Designing an antibody Fv against translation initiation factor 1A

The surface covered by the binder is a patch of strands and adjoining loops on the S1-like domain of Pyrococcus abyssi translation initiation factor 1A. Hydrophobic side chains lie there beside charged ones.

Target: EVIRVPLPEGNQLFGVVEQALGAGWMDVRCEDGKIRRCRIPGKLRRRVWIRVGDLVIVQPWPVQSDKRGDIVYRYT

Starting Fv: VH: QVQLVQSGAEVKKPGSSVKVSCKASGGFSSLDFSHWVRQAPGQGLEWIGRILLIIDATNYNQKFKGRATITADKSTSTAYMELSSLRSEDTAVYYCARNHLRDNPGFAYWGQGTLVTVSS VL: QIQLTQSPSSLSASVGDRVTITCSASSSIEDIYWYQQKPGKAPKAWIYYTSNLVSGVPSRFSGSGSGTDYTLTISSLQPEDFATYYCQQYYSSTWTFGGGTKVEIK

Here is the predicted structure of the unmutated complex.
């Protein structure tokens, strides 16, 4: 059986959460060396508790893609 | 200081496979990427793919997808790259390299290289 | 897929000369990395995030650029700078190297 764990697609990136900013935002250090201020979409926030040190997938925003993004998945 | 020590040179026939190993002296950090890069004689560097060790997630250069397989054994601190269906143009020095997800000043650590020669 | 084109492919210069090599991307990228490779040896990380020198790299080296055009400059070429220099970028889960610029000392 193939076990599917989400992986970055397209321009998505692995990242590690560096700081919780409150109000559903976190600073995430991404594998390209950039720190992005990332939103946690409400659906994801309802399912998981994301903490400093968590490995995540980041979707950079189309605007300010080097500075902003969405967290789209958290690894356990 | 991390040292990456690769397996020895290999001579292979067309159509066969080769598996190159890369042992890290300081072990694996869970957030390390292990990369593979090759260099044909007199040519430039070509990235083959990588593995993120914490989740065994792999990404490959499209040119090698279907032929290259990158794995790691955390218990022995060793990464592997296997290339199948070898052709003469696969003759190259194969390097392992490492970076870390949190601190990525480029590929900071490189193995010594493994020459793979593909000839009849 | 982004292609990196380095120019020139090789050059020959005297000790003390200012040397500039370029790396052009087929579409806009955020940052570039540079590596130095001497014959018979593995590459070494040299410059990261466009302009930051890796620890131990002499201050005569500098990097700059944005968008599609990036440069590595050696302000006063020294004999130990004989090497091939490669640019590299990351996009869409893929690392790509430029073709290299060989620097020879007259």
């Amino acid at each position: 059986e193939v076990i599917r764990v989400p992986l970055p697609e397209g321009n998505q990136l692995f990242g590690v959460v560096e700081q919780a900013l409150g109000a559903g935002w976190m600073d995430v250090r991404c594998e390209d060396g950039k720190i992005r201020r990332c939103r946690i979409p409400g659906k994801l926030r309802r399912r998981v508790w994301i903490r400093v040190g968590d490995l995540v997938i980041v979707q950079p925003w189309p605007v300010q893609s080097d500075k902003r993004g969405d967290i789209v998945y958290r690894y356990t | 200081q991390v040292q990456l020590v690769q397996s020895g040179a290999e001579v292979k026939k067309p159509g066969s496979s080769v598996k190159v190993s890369c042992k890290a002296s300081g072990g694996f950090s869970s957030l390390d990427f292990s990369h593979w890069v090759r260099q044909a004689p007199g040519q430039g560097l070509e990235w083959i793919g990588r593995i993120l060790l914490i989740i065994d997630a792999t990404n490959y250069n499209q040119k090698f997808k279907g032929r290259a397989t990158i794995t790691a054994d955390k218990s022995t601190s060793t990464a592997y790259m296997e290339l199948s269906s070898l052709r003469s143009e696969d003759t190259a020095v194969y390097y392992c390299a490492r970076n870390h997800l949190r601190d990525n000043p480029g590929f900071a650590y490189w193995g010594q290289g493994t020459l793979v020669t593909v000839s009849s | 897929q982004i292609q990196l084109t380095q120019s020139p492919s090789s050059l020959s210069a005297s000790v003390g000369d200012r040397v500039t090599i370029t790396c052009s991307a087929s579409s806009s990228i955020e940052d570039i990395y540079w590596y130095q490779q001497k014959p018979g040896k593995a590459p070494k990380a040299w410059i990261y995030y466009t302009s930051n020198l890796v620890s131990g790299v002499p201050s005569r080296f500098s990097g700059s650029g944005s968008g599609t055009d990036y440069t590595l400059t050696i302000s006063s070429l020294q004999p130990e700078d004989f090497a091939t220099y490669y640019c590299q970028q990351y996009y869409s889960s893929t690392w790509t190297f430029g073709g290299g610029t060989k620097v020879e000392i007259k």

All structures and effects on binding described here come from prediction, not from laboratory experiments. Numbering is sequential along each chain.

Initially, VH F33, L52, I55, A57 and L101 gather around target F14, while VH L31, L101 and R102 cover target V16. Salt bridges join VH R50 to target E31, VH R102 to target E18, and VL E30 to target K34. Each step modifies the parent sequence, the best design so far.

1. Q: What happens with VL E30Y in CDR-L1 and VL Y91I in CDR-L3?
A: The ranking holds level, and the parent sequence stays. Tyrosine gives up the salt bridge to target K34 but removes a negative charge near target D66, effects that may cancel. VL position 91 loses only a faint contact with target N11.

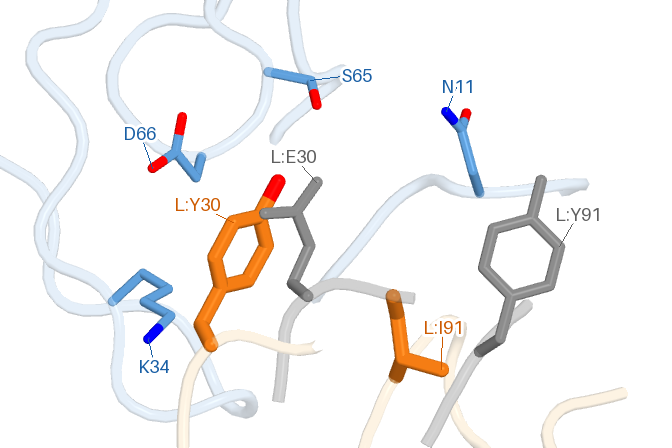
VL E30Y and Y91I beside target N11, K34 and D66, with old side chains gray, new ones orange and target residues blue. Only one of the repeated predictions is pictured each time, with dashes for its possible hydrogen bonds; the text goes by what most predictions agree on, which may be fewer bonds.

2. Q: How do VH D103G and A108D in CDR-H3 fare with VL S92I in CDR-L3?
A: The calculation favors them, and all are carried forward. Isoleucine trades serine's hydrogen bond to the target G10 backbone for packing against G10 and N11. Neither VH position holds a steady contact, but VH P105 now meets target D32 and G33, perhaps because glycine lets the loop settle differently. No single change can take the credit.

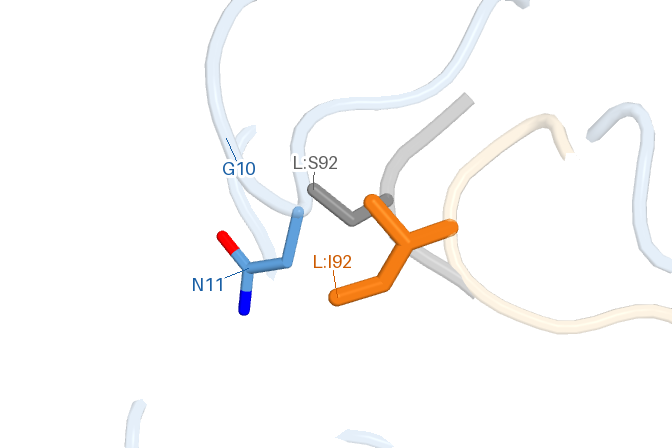
VL S92I beside target G10 and N11.

3. Q: What about VH F33N in CDR-H1 with VH R50Y in CDR-H2?
A: This pair ranks far lower and is dropped. The binder can no longer be placed reliably, so its new contacts are unknown. Plausibly, it is too costly to remove both the ring lying against target F14 and E31 and the positive charge paired with E31.

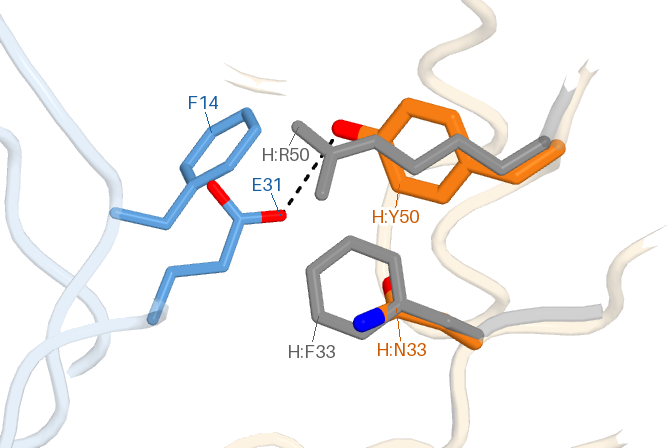
VH F33N and R50Y with target F14 and E31.

4. Q: Where do VH S30D, VL I92S and VL S93G leave the design?
A: It ranks much as before, and none is kept. Serine regains its hydrogen bond to the target G10 backbone in place of isoleucine's packing, while the other positions stay off the target. This target loop appears to accept either interaction.

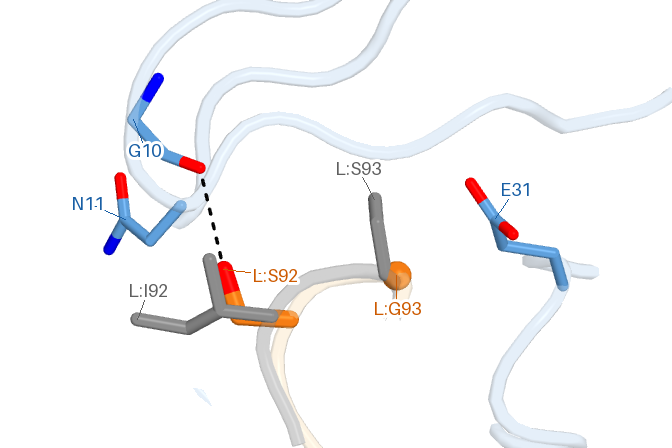
VL I92S and S93G with target G10, N11 and E31.

5. Q: What follows from VH F107L, VL E30S and VL I92G?
A: The calculation has no preference, so the parent sequence stands. Serine loses the salt bridge to target K34, glycine only grazes the target around G10, and VH position 107 stays clear. A new hydrogen bond from VL Y49 to the target D32 backbone may offset the losses.

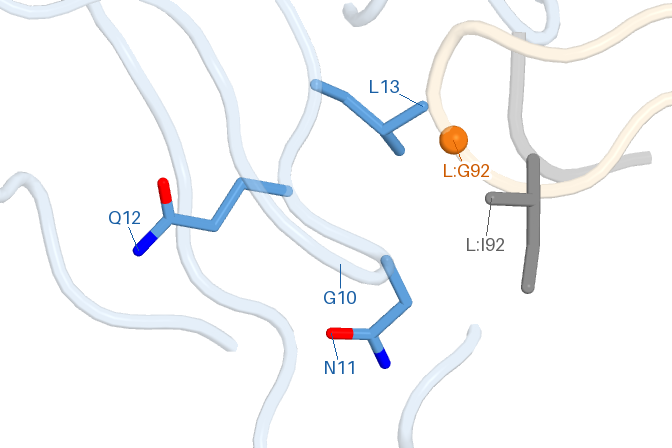
VL I92G beside target G10, N11, Q12 and L13.

6. Q: How does VH I55W in CDR-H2 do alongside VL Y90V in CDR-L3?
A: The combination is disfavored and set aside. Tryptophan reaches target V5 and L7 but leaves L55, while valine loses tyrosine's contact with target L13 and hydrogen bond to E31. The binder shifts, breaking the salt bridges to target E18 and K34. Added bulk, the missing tyrosine or both could be responsible.

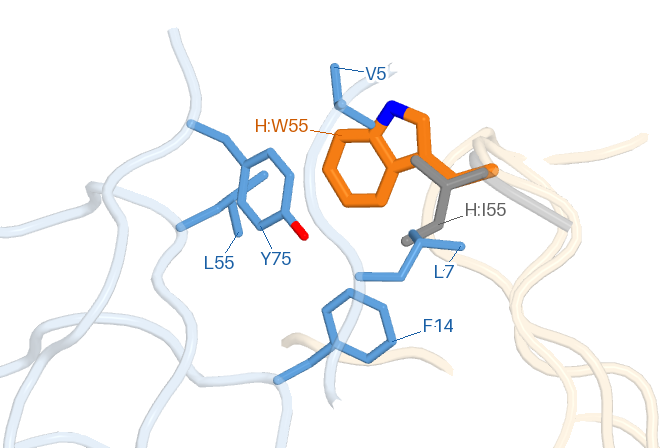
VH I55W near target V5, L7, F14, L55 and Y75, with the old binder overlaid on the new pose.

7. Q: What comes of VL D31E and T94S?
A: The rank is essentially unchanged, and neither is retained. Both changes preserve side-chain character, and neither position steadily touches the target before or after.

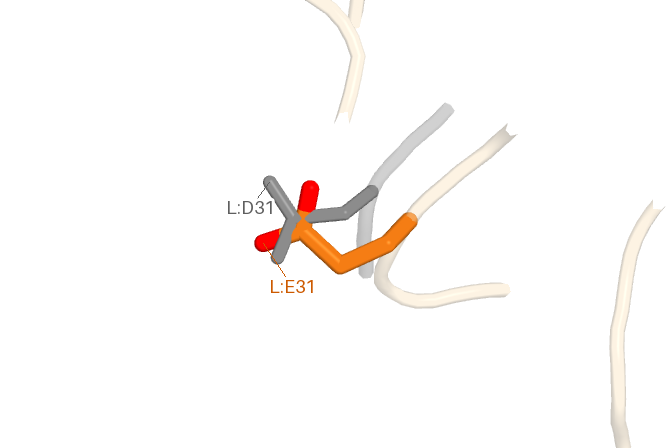
VL D31E, with no target residue near enough to draw.

8. Q: And VH G106I in CDR-H3 with VL S93G in CDR-L3?
A: These tie with the parent sequence, which stays. Isoleucine finds no lasting partner, and glycine merely brushes target E31. Elsewhere, VH R102 loses its salt bridge to target E18 while VL Y49 gains a hydrogen bond to the target D32 backbone, possibly a balanced exchange.

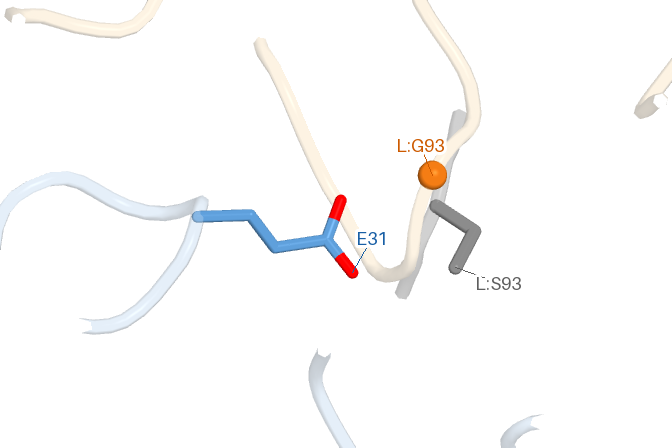
VL S93G beside target E31.

9. Q: What if VL E30S and D31E come together in CDR-L1?
A: The design ranks slightly higher and becomes the parent sequence. Serine replaces the salt bridge to target K34 with a hydrogen bond, while VL E31 has no stable contact. A neutral polar partner seems sufficient for this lysine, though each change has already appeared in a tie, so the small gain may depend on their pairing.

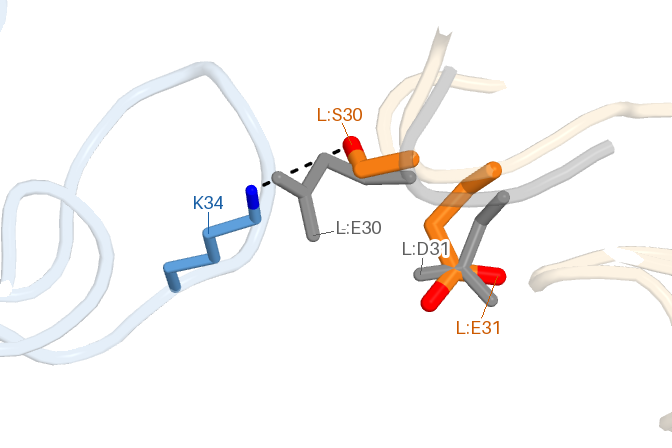
VL E30S and D31E beside target K34.

10. Q: How do VH R102F in CDR-H3 and VL Y90K compare with the parent sequence?
A: They are strongly disfavored and discarded. Phenylalanine spreads over the target strands around V16 and R29 but cannot pair with E18. Lysine forms a salt bridge to target E31 yet gives up tyrosine's packing against L13 and D32. The binder moves, and VH F33 leaves target F14 and E31, suggesting that the new contacts poorly replace the old.

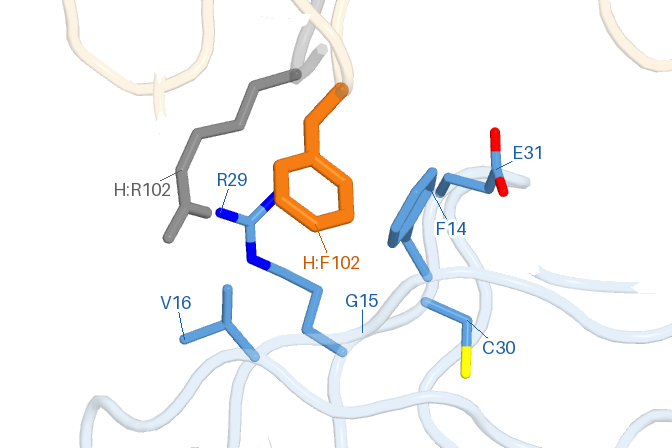
VH R102F near target V16, R29 and E31, with the old binder overlaid on the new pose.

11. Q: What do VH S30N, VH N104S and VL S93G do?
A: They leave the ranking about where it is and are not adopted. Neither VH position engages the target steadily, and VL position 93 remains at the fringe of target E31. VH F33 loses contact with target F14, apparently a tolerable loss here.

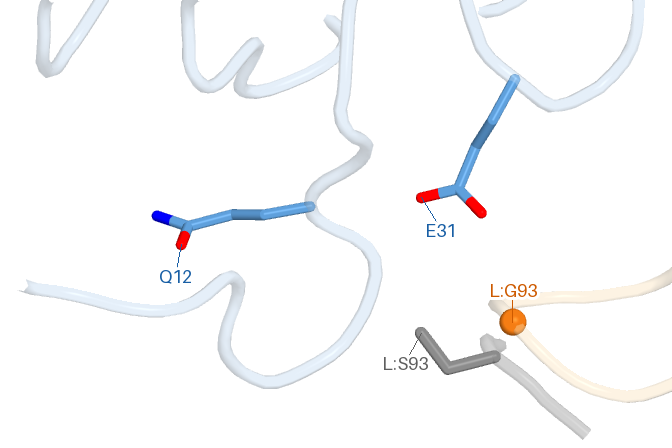
VL S93G near target Q12 and E31.

12. Q: What is the result of VH I55W, VL S30Y and, in CDR-L2, VL Y49S?
A: The design ranks much lower, so the parent sequence remains. Tryptophan touches target V5 and Y75 but abandons F14 and L55. VL Y30 rests against target K34 without serine's hydrogen bond, and VL S49 loses both packing and a backbone hydrogen bond at target G33. Tryptophan again looks ill-fitting, although it is not tested alone.

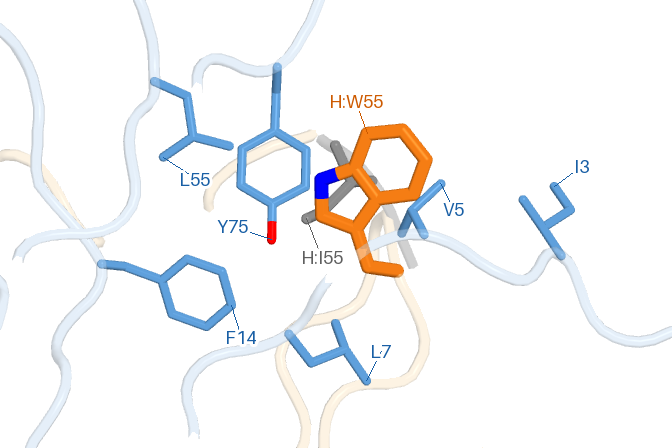
VH I55W among target V5, F14, L55 and Y75.

13. Q: Where does VH S34V in CDR-H1 land when paired with VL S93G?
A: The pair ranks higher, and both join the parent sequence. Neither new residue steadily touches the target, so direct contacts do not explain the gain. VH R102 adds a backbone hydrogen bond with target R29, but so it does in step 11. Since VL S93G otherwise appears in ties, valine may be helping, perhaps by bracing neighboring VH F33.

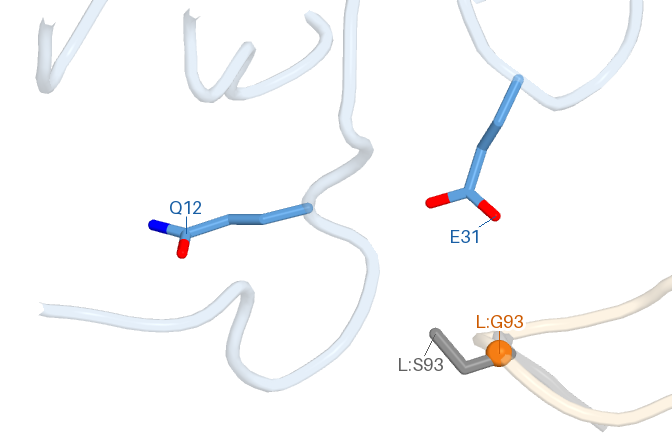
VL S93G with target Q12 and E31.

14. Q: What about VH R50H and D56L in CDR-H2, together with VL Y90R?
A: The calculation neither favors nor disfavors them, and they are left behind. Histidine loses the salt bridge to target E31, but VL R90 supplies one while still lying against target D32. Leucine reaches target V2 as other CDR-H2 contacts with target F14 and L55 lapse. Target E31 may accept a positive partner from either chain.

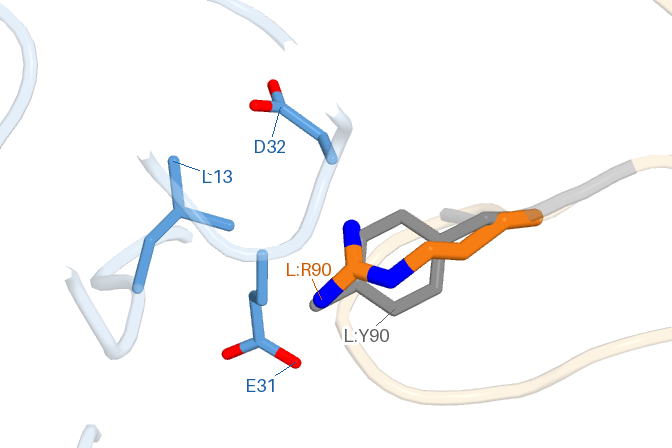
VL Y90R beside target L13, E31 and D32.

15. Q: How do VH L101I and R102P in CDR-H3 fare?
A: They rank far lower and are not kept. Isoleucine retains target V16 and reaches R29 but leaves F14 and E31. Proline also touches target V16, yet loses the salt bridge to E18 and the backbone hydrogen bond with R29. A branched residue beside a rigid proline may distort the loop, as VH P105 also comes away from target D32 and G33.

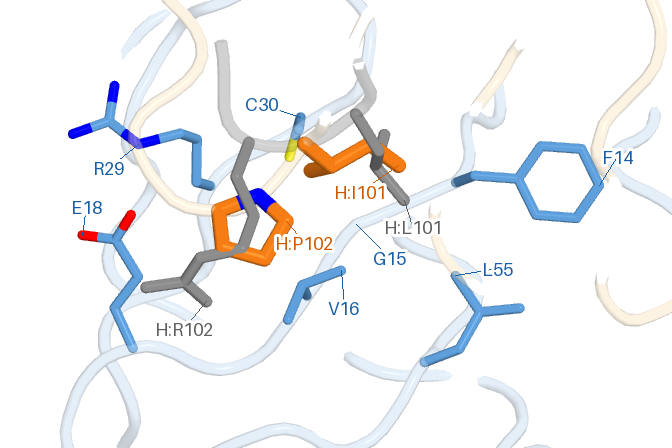
VH L101I and R102P near target F14, V16, E18 and R29.

The best design comes from step 13 and ranks far higher than the start, with a confidently predicted interface. It carries VH S34V, D103G and A108D, and VL E30S, D31E, S92I and S93G.

Final Fv: VH: QVQLVQSGAEVKKPGSSVKVSCKASGGFSSLDFVHWVRQAPGQGLEWIGRILLIIDATNYNQKFKGRATITADKSTSTAYMELSSLRSEDTAVYYCARNHLRGNPGFDYWGQGTLVTVSS VL: QIQLTQSPSSLSASVGDRVTITCSASSSISEIYWYQQKPGKAPKAWIYYTSNLVSGVPSRFSGSGSGTDYTLTISSLQPEDFATYYCQQYYIGTWTFGGGTKVEIK

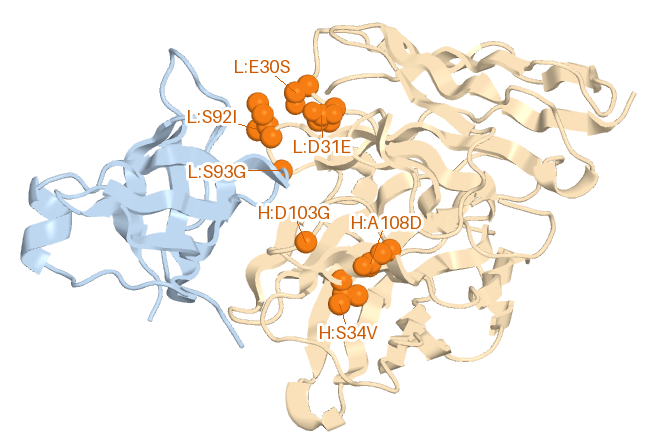
The final complex, with the target pale blue, the binder pale orange and side chains that differ from the start as orange spheres.

The predictions favor hydrophobic cover over target F14, V16 and L55: an aromatic ring at VH 33 and aliphatic side chains at VH 31, 52, 55 and 101. They favor positive partners for target E31 and E18, supplied by VH R50 and R102. Tyrosines at VL 49 and 90 combine packing with hydrogen bonding along target E31 to G33, though arginine at VL 90 is tolerated alongside VH H50. The rim is more permissive, accepting varied side chains at VL 30 and 92.

The calculation disfavors combinations that put tryptophan at VH 55, remove VH F33 and R50 together, shrink those VL tyrosines, or replace VH R102 with phenylalanine or proline. Every predicted gain keeps the central side chains and changes the residues around them.